Nanobody substitutions against a Polaribacter lipocalin-like protein

The target was a lipocalin-like domain-containing protein from Polaribacter.

Target sequence: MKKIILFLLLSVCFFSCEKNTEIENTIQGKWNVVQIIGGFSPAKNYEEGAFTWFFDLDNKTVTINNKDVFNTLYAPTFTNDQGGVYTFDISTENKVDYLLVDKRKGTITLTDSELTIDFGIAFDDIAYIFKR

Starting nanobody, numbered sequentially rather than by an antibody scheme: QVQLVQSGGGLVQAGGSLRLSCAASVRVDTIPEEGWYRQAPGKQRELVADIYPNGFTDYADSGKGRFTISRDNAKNTVYLQMNRLKPEDTAVYYCHAFAPQGQVSNAWGQGTQVTVSS

A model of the two together, with the target as the first chain:
């Protein structure tokens, strides 16, 4: 009984650890914000290069850089309307992946070419939609 | 305040090459994002290329395969090498740096004209 329970716990740990590594490897590098949705305003769209997040796994930082002045209305999650350099972490809870950045927690949805970080659309917060 | 001073540019015939330089007033190894943008008359400023830590680079489709961005930390300088230039590459080119300290700052160079004649 005890050996079987220990084996199952180790299996779950392996799966979670491998998934986190895959997410980290896929998220590494530059992402263009293409849309911000939610909050109390219409969706805001961005051209390539206007609003970027760059994930650096070696330093565990994300460089968030918004060059578009209109973004001030949708950057309530950060202390600066242009962004900054922040530490980040990725966690998995109940098979849901989260980004932890600047004391905020957002749900990650990730494919080869699309990234969504949902900080709480269901609670009148915003989500970021990215492409690369 | 980060200051960016550009050099290079000018008039060149189609098929020719130019190298743009951008010297920074602060150490470039403290700058987490650098790049080049361009603006043609009547158009919005658009990304040409950028460079990140660990040597990550990205290029707009318009210059991919013809343009190369590089960083020389010893010279505090970022370069844009432009090869096989076309008339549609004619624009004012701006270097860019994102140089946060306790406060986020986007810095832009003064701009340099690149004119590609047919």
């Amino acid at each position: 009984m005890k050996k079987i329970i220990l084996f199952l716990l180790l299996s779950v740990c392996f799966f979670s650890c491998e998934k986190n590594t895959e997410i980290e490897n896929t998220i590494q590098g530059k992402w263009n914000v293409v849309q911000i949705i939610g909050g109390f305003s219409p969706a805001k769209n961005y051209e390539e290069g206007a609003f970027t997040w760059f994930f650096d796994l070696d330093n565990k930082t994300v460089t968030i850089n918004n060059k578009d002045v209109f973004n001030t209305l949708y950057a309530p999650t950060f202390t600066n309307d242009q962004g900054g350099v922040y530490t980040f972490d990725i966690s998995t809870e109940n098979k849901v992946d989260y980004l932890l950045v600047d004391k905020r927690k957002g749900t990650i949805t990730l494919t080869d070419s699309e990234l969504t970080i949902d900080f709480g659309i269901a609670f009148d917060d915003i989500a970021y939609i990215f492409k690369r | 305040q980060v200051q960016l001073v550009q050099s290079g540019g000018g008039l060149v015939q189609a098929g020719g090459s130019l190298r743009l330089s951008c010297a920074a007033s602060v150490r470039v190894d403290t700058i987490p994002e650098e790049g080049w943008y361009r603006q043609a008359p009547g158009k919005q400023r658009e990304l040409v290329a950028d460079i990140y830590p660990n040597g990550f680079t990205d290029y707009a489709d318009s210059g991919k395969g013809r343009f190369t961005i590089s960083r020389d930390n010893a010279k505090n300088t970022v370069y844009l090498q432009m090869n096989r230039l076309k008339p549609e590459d004619t624009a004012v080119y701006y270097c860019h740096a994102f140089a946060p300290q306790g406060q986020v700052s986007n810095a832009w160079g003064q701009g340099t004209q690149v004119t590609v004649s047919s």

Every structure and binding effect described here was predicted by computation, not measured.

1. The first variant was E33N/N54H/N106H. In the starting binder, E33 in CDR1 formed a salt bridge with target K67 and a hydrogen bond with target N65. N54 in CDR2 hydrogen-bonded to target D56 and D58, and N106 in CDR3 to target N65 and Q82. The thing to know about this set is that it greatly weakened the predicted interaction. No reliable bound structure emerged. Losing the charge opposite K67 may have hurt, but the substitutions could not be judged separately.

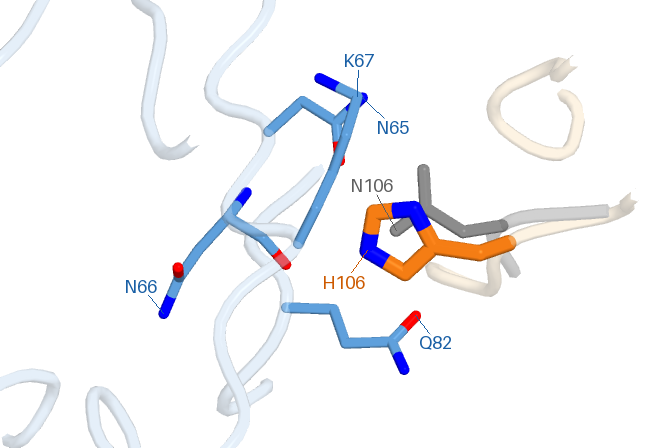
N106H overlaid on the earlier pose near target N65, K67 and Q82, with the old side chain gray, the new one orange and target residues blue. Here and below, any dashes link polar atoms that lie close in one sampled model; the description keeps to bonds found in a majority of the models.

2. P32N/E33R/F98L changed E33 along with P32 in CDR1, which rested on target V85, and F98 in CDR3, which lay against target T63, N65 and G84. Benchmarked against the running best, still the starting design, it ranked far lower for predicted binding. The binder could not be placed with confidence. Arginine at 33 would have faced the like charge of target K67, a plausible source of repulsion.

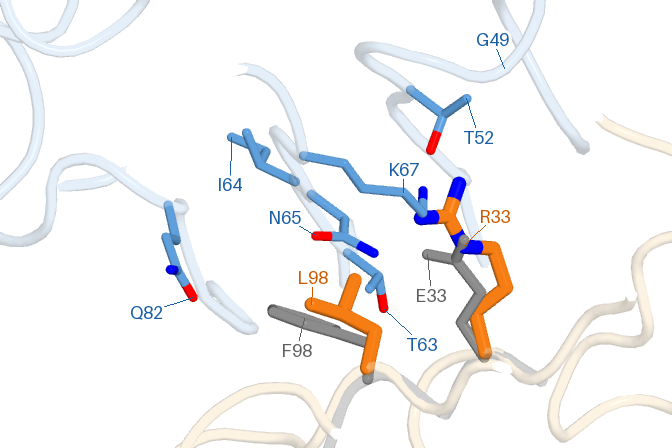
F98L and E33R superimposed on the earlier pose, with target T63, I64, N65 and K67.

3. F56W/P100V/V104P altered F56 in CDR2, which sat against target G29 and F54, and the CDR3 residues P100 and V104, which only grazed target V85 and Q82, respectively. The prediction was that with these substitutions the binder would bind better, and this became the running best. W56 reached target Q28 as well as G29 and F54, V100 settled onto target V85, and P104 met target N80 and G83. Binder N106 lost its hydrogen bonds to target Q82. Broader packing probably outweighed that loss, though no single substitution could be credited.

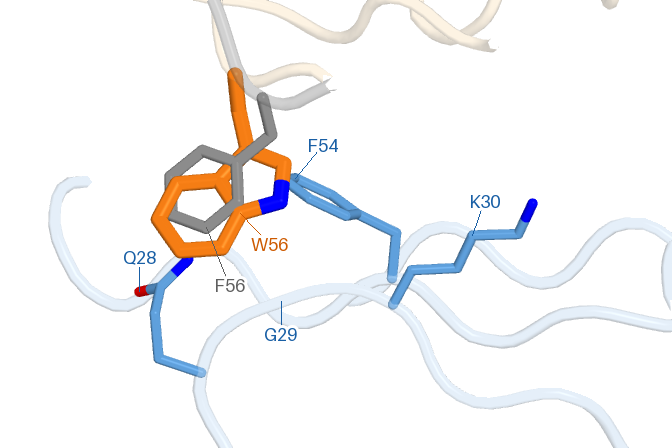
F56W beside target Q28, G29, K30 and F54.

4. Next came Y52I/F98Y/N106Y. Y52 in CDR2 had leaned on target K30 and F54, F98 had covered target T63, I64, N65 and G84, and N106 had hydrogen-bonded to target N65. As a result of these substitutions, much of the predicted affinity was lost. There was no dependable complex to inspect, but an added hydroxyl at 98 or a bulky ring at 106 might have crowded the target strand carrying N65.

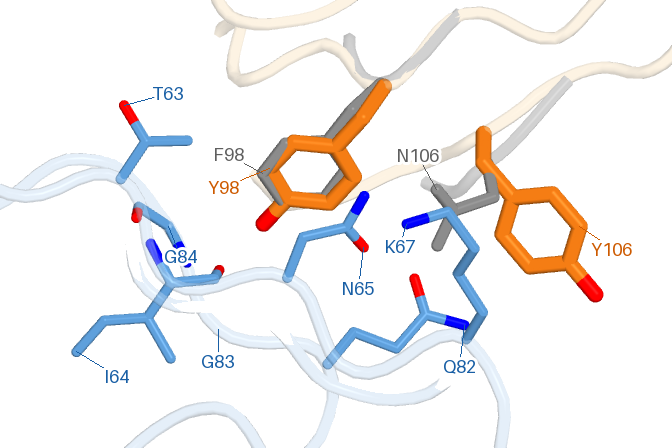
F98Y and N106Y placed on the earlier pose, near target T63, N65, K67 and Q82.

5. Y52W/D58Q/P104Q replaced Y52, beside target K30 and F54, the binder's D58 in CDR2, salt-bridged to target K30, and P104, against target N80 and G83. The binder bearing them was predicted to stick far worse than the running best. Its position on the target was uncertain. Glutamine cannot supply aspartate's charge, so weaker attraction to K30 was one possible cause.

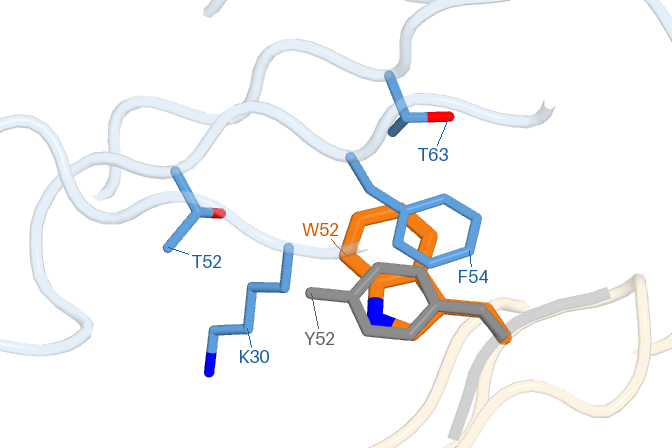
Y52W overlaid on the earlier pose, with target K30, T52, F54 and T63.

6. In D50G/P53S/F98W, the outgoing CDR2 residues were D50, which paired with target K30, and P53, which brushed target D56, while F98 lay across target T63 to N65 and G84. Computed scoring placed the variant far below the running best. No convincing binding mode was found. Glycine removed a charge partner for K30, and tryptophan may have been too large for the phenylalanine's site.

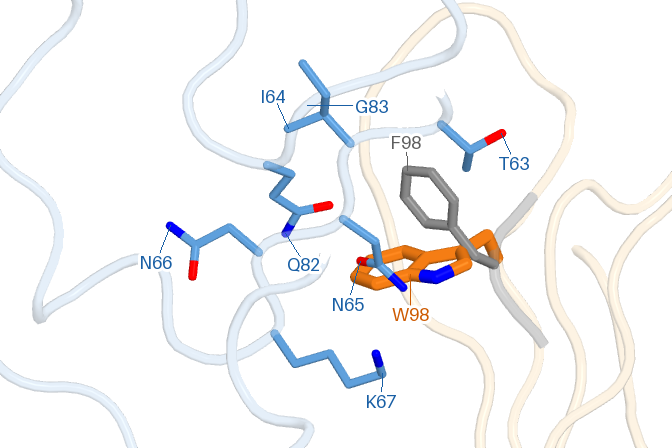
F98W superimposed on the earlier pose, near target T63, I64, N65 and G83.

7. D50P/Y52W/V100P revisited D50 and Y52, both facing target K30, and restored the original proline at 100, where valine contacted target V85. The main point about this combination is that it sharply weakened the modelled interaction. The complex was too uncertain to read. Proline at 50 removed the acid and could also have distorted the binder's strand, since it lacks a backbone amide hydrogen.

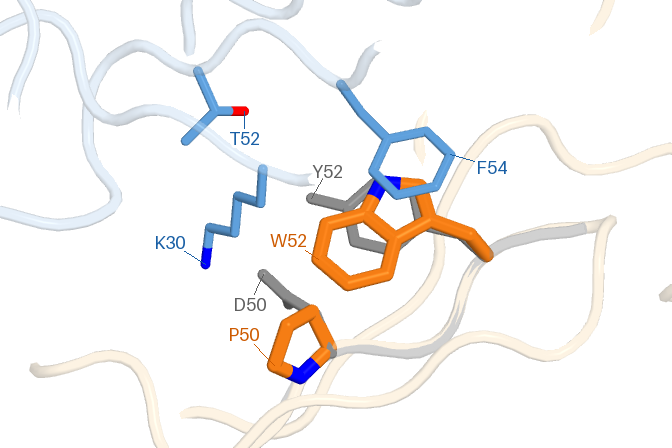
Y52W and D50P laid onto the earlier pose, with target K30, T52 and F54.

8. D50E/V100I/P104G changed the binder residues contacting target K30, V85 and the N80/G83 loop, respectively. Compared with the running best, it ranked much lower for predicted binding. E50 kept the salt bridge and I100 met target G84 and V85, but G104 only skimmed the loop. Binder Y52 and D58 lost their packing against K30, although N106 regained hydrogen bonds to target Q82. Glycine may have loosened CDR3, or the longer glutamate may have disturbed its neighbors.

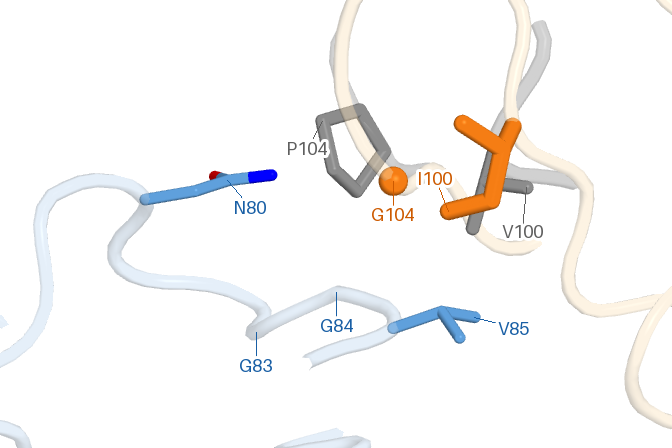
P104G and V100I beside target N80, G83, G84 and V85.

9. P53L/A99V/S105R involved P53, lightly touching target D56, and two CDR3 residues: A99, with no stable target contact, and S105, grazing target Q82. With these changes made, the binder was expected to bind better, and it became the running best. Neither L53 nor V99 held a target contact, and R105 still only grazed Q82. Binder N54 gained packing against target F54 and D56, while P32 lost it with target T63 and Y52 with target K30. These contacts did not clearly explain the gain, which may have come from loop shape.

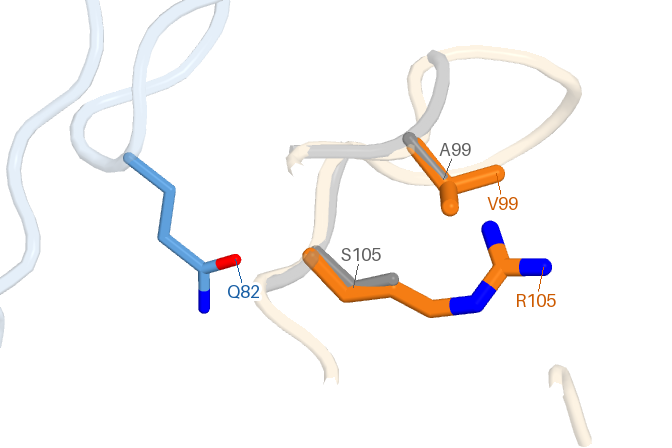
S105R and A99V, shown with target Q82.

10. N54H/Q103N/N106Q replaced N54, which touched target F54 and hydrogen-bonded to target D56, Q103 in CDR3, which brushed target N80, and N106, bonded to target N65. Predicted affinity was lost as a result. H54 lay against target N59 instead, N103 grazed target Q82, and Q106 kept the N65 bond while reaching target K67. Binder W56 picked up D56 but left target G29, and V100 and P104 lost target V85 and N80, respectively. The new contacts apparently did not repay the lost ones.

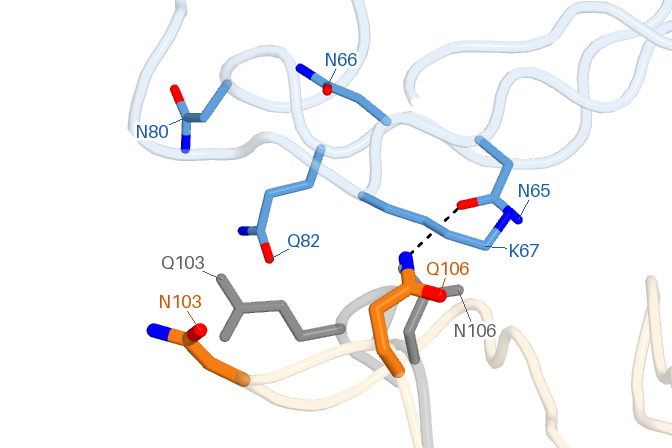
N106Q and Q103N near target N65, K67, N80 and Q82.

11. Y52R/D58Q/F98Y altered Y52, now resting on target F54, binder D58, paired with target K30, and F98, over target T63 to N65 and G84. This binder was modelled as sticking much less well than the running best. It yielded no trustworthy structure. Removing an acid while adding arginine probably made CDR2 a poorer match for K30, though the tyrosine at 98 could also have contributed.

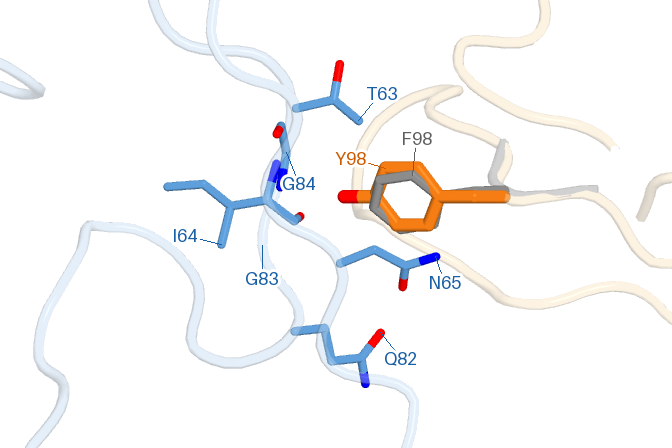
F98Y overlaid on the earlier pose, with target T63, I64, N65 and G84.

12. D50P/Y52W/D58Y exchanged both binder aspartates that paired with target K30, plus the tyrosine against target F54. Scoring put its predicted binding far below that of the running best. The binder adopted a different pose, in which none of the new residues kept a lasting target contact. That fitted the idea that this CDR2 cluster helped set the binder's orientation.

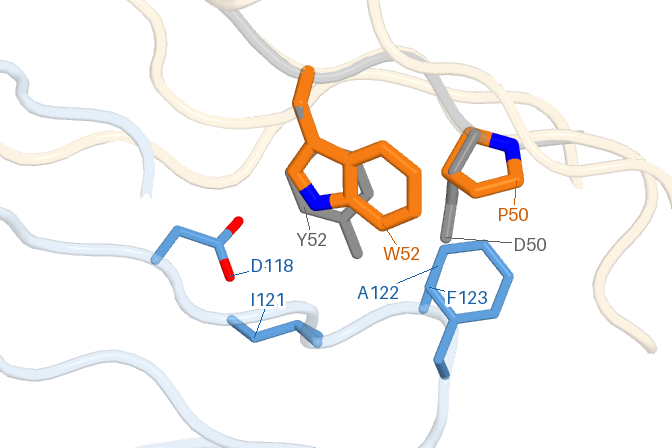
Y52W and D50P, with the old binder laid onto the variant's pose, and target D118, I121, A122 and F123.

13. In W56Y/Q103H/P104Q, the outgoing W56 spanned target Q28, G29 and F54, Q103 skimmed target N80, and P104 lay against target N80, G83 and G84. What mattered here was that the predicted interaction became much weaker. Y56 contacted target K30 and F54 but not Q28 or G29, and neither H103 nor Q104 stayed in touch with the target. Binder V100 lost target V85, and N106 its bond to target N65, although R105 gained packing on target Q82. This suggested that CDR3 had partly lifted away.

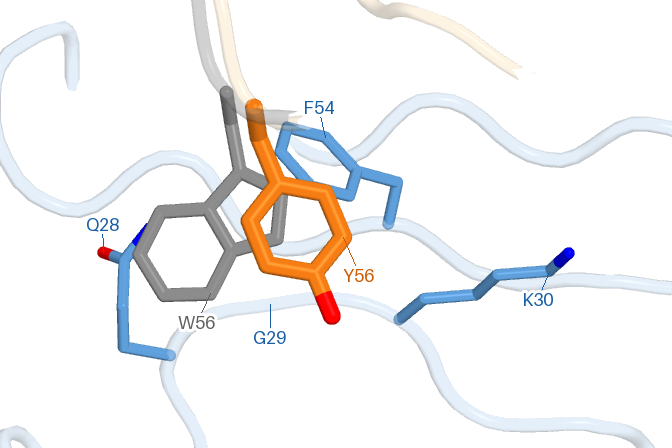
W56Y beside target Q28, G29, K30 and F54.

14. E33H/D50Y/Y52K replaced the binder's partners for target N65 and K67, for K30 and for F54, respectively. Set against the running best, the variant ranked far lower for computed binding. No bound arrangement was credible. Removing two acids and adding a lysine likely worked against a site presenting lysines of its own.

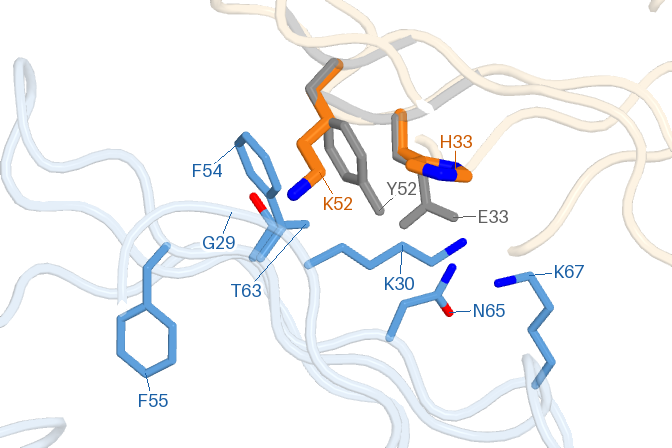
E33H and Y52K placed on the earlier pose, near target K30, F54, N65 and K67.

15. D50S/Y52P/W56Y stayed within CDR2, where D50 paired with target K30, Y52 touched target F54, and W56 covered target Q28, G29 and F54. With these substitutions, the binder was predicted to bind far worse. Its placement was unresolved, so the lost charge, the reduced aromatic surface and backbone strain from proline all remained possible causes.

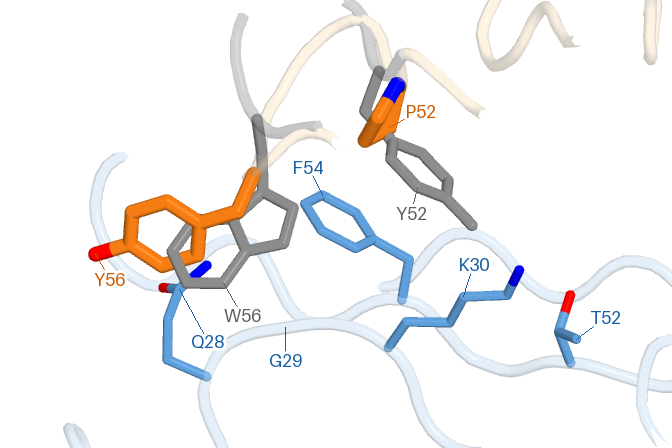
W56Y and Y52P superimposed on the earlier pose, with target Q28, G29, K30 and F54.

16. E33S/P104R/N106R changed E33, which engaged target N65 and K67, P104, on the target loop from N80 to G84, and N106, also bonded to N65. The result was a large loss of predicted affinity. No reliable contacts could be assigned. Losing the acid and adding two long, positive side chains plausibly brought repulsion and crowding near K67.

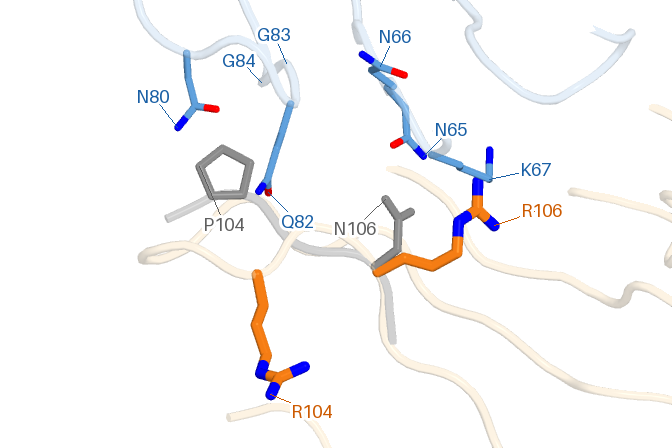
N106R and P104R overlaid on the earlier pose, near target N65, K67, N80 and G83.

17. P32L/N54P/V100W replaced P32 and V100, both against target V85, and N54, which contacted target F54 and D56. The binder carrying them was expected to stick far worse than the running best. L32 reached target T63 and V85, but P54 and W100 made no stable contact, and binder F98 lost target G84. Proline could not donate the hydrogen bond to D56, and tryptophan was perhaps too bulky to sit where valine had.

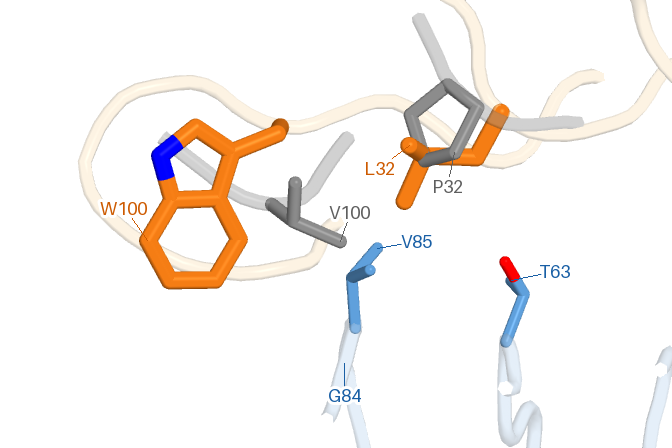
P32L and V100W beside target T63, G84 and V85.

The overall best was variant 9, carrying P53L/F56W/A99V/P100V/V104P/S105R. Its predicted binding was far better than that of the starting design, and its interface was modelled with moderate confidence.

Final sequence: QVQLVQSGGGLVQAGGSLRLSCAASVRVDTIPEEGWYRQAPGKQRELVADIYLNGWTDYADSGKGRFTISRDNAKNTVYLQMNRLKPEDTAVYYCHAFVVQGQPRNAWGQGTQVTVSS

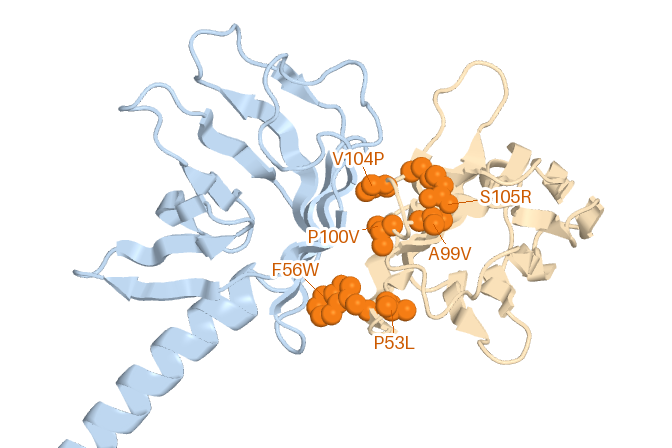
The whole final complex, with the target pale blue, the binder pale orange and side chains that differ from the start as orange spheres.

For this target, the predictions favored acids opposite its lysines: binder D50 and D58 for target K30, and binder E33 for target K67, with H96 alongside. They favored aromatic packing nearby, with binder Y52 and W56 on target F54, W56 extending to target Q28 and G29, and F98 across target T63 to N65 and G84. Short amides suited the polar spots, with binder N54 hydrogen-bonding to target D56 and N106 to target N65. In CDR3, they preferred compact nonpolar residues, V100 against target V85 and P104 against target N80, G83 and G84. Binder L53, V99 and R105 helped as a group despite little direct contact.

The predictions disfavored variants that removed those acids, put positive charge near the target's lysines, replaced binder Y52 or F98, introduced proline at 50, 52 or 54, or traded P104 for glycine or a long polar residue. Even the variant with the conservative D50E fared poorly. Because substitutions always came in groups, each preference at a single position remained an inference.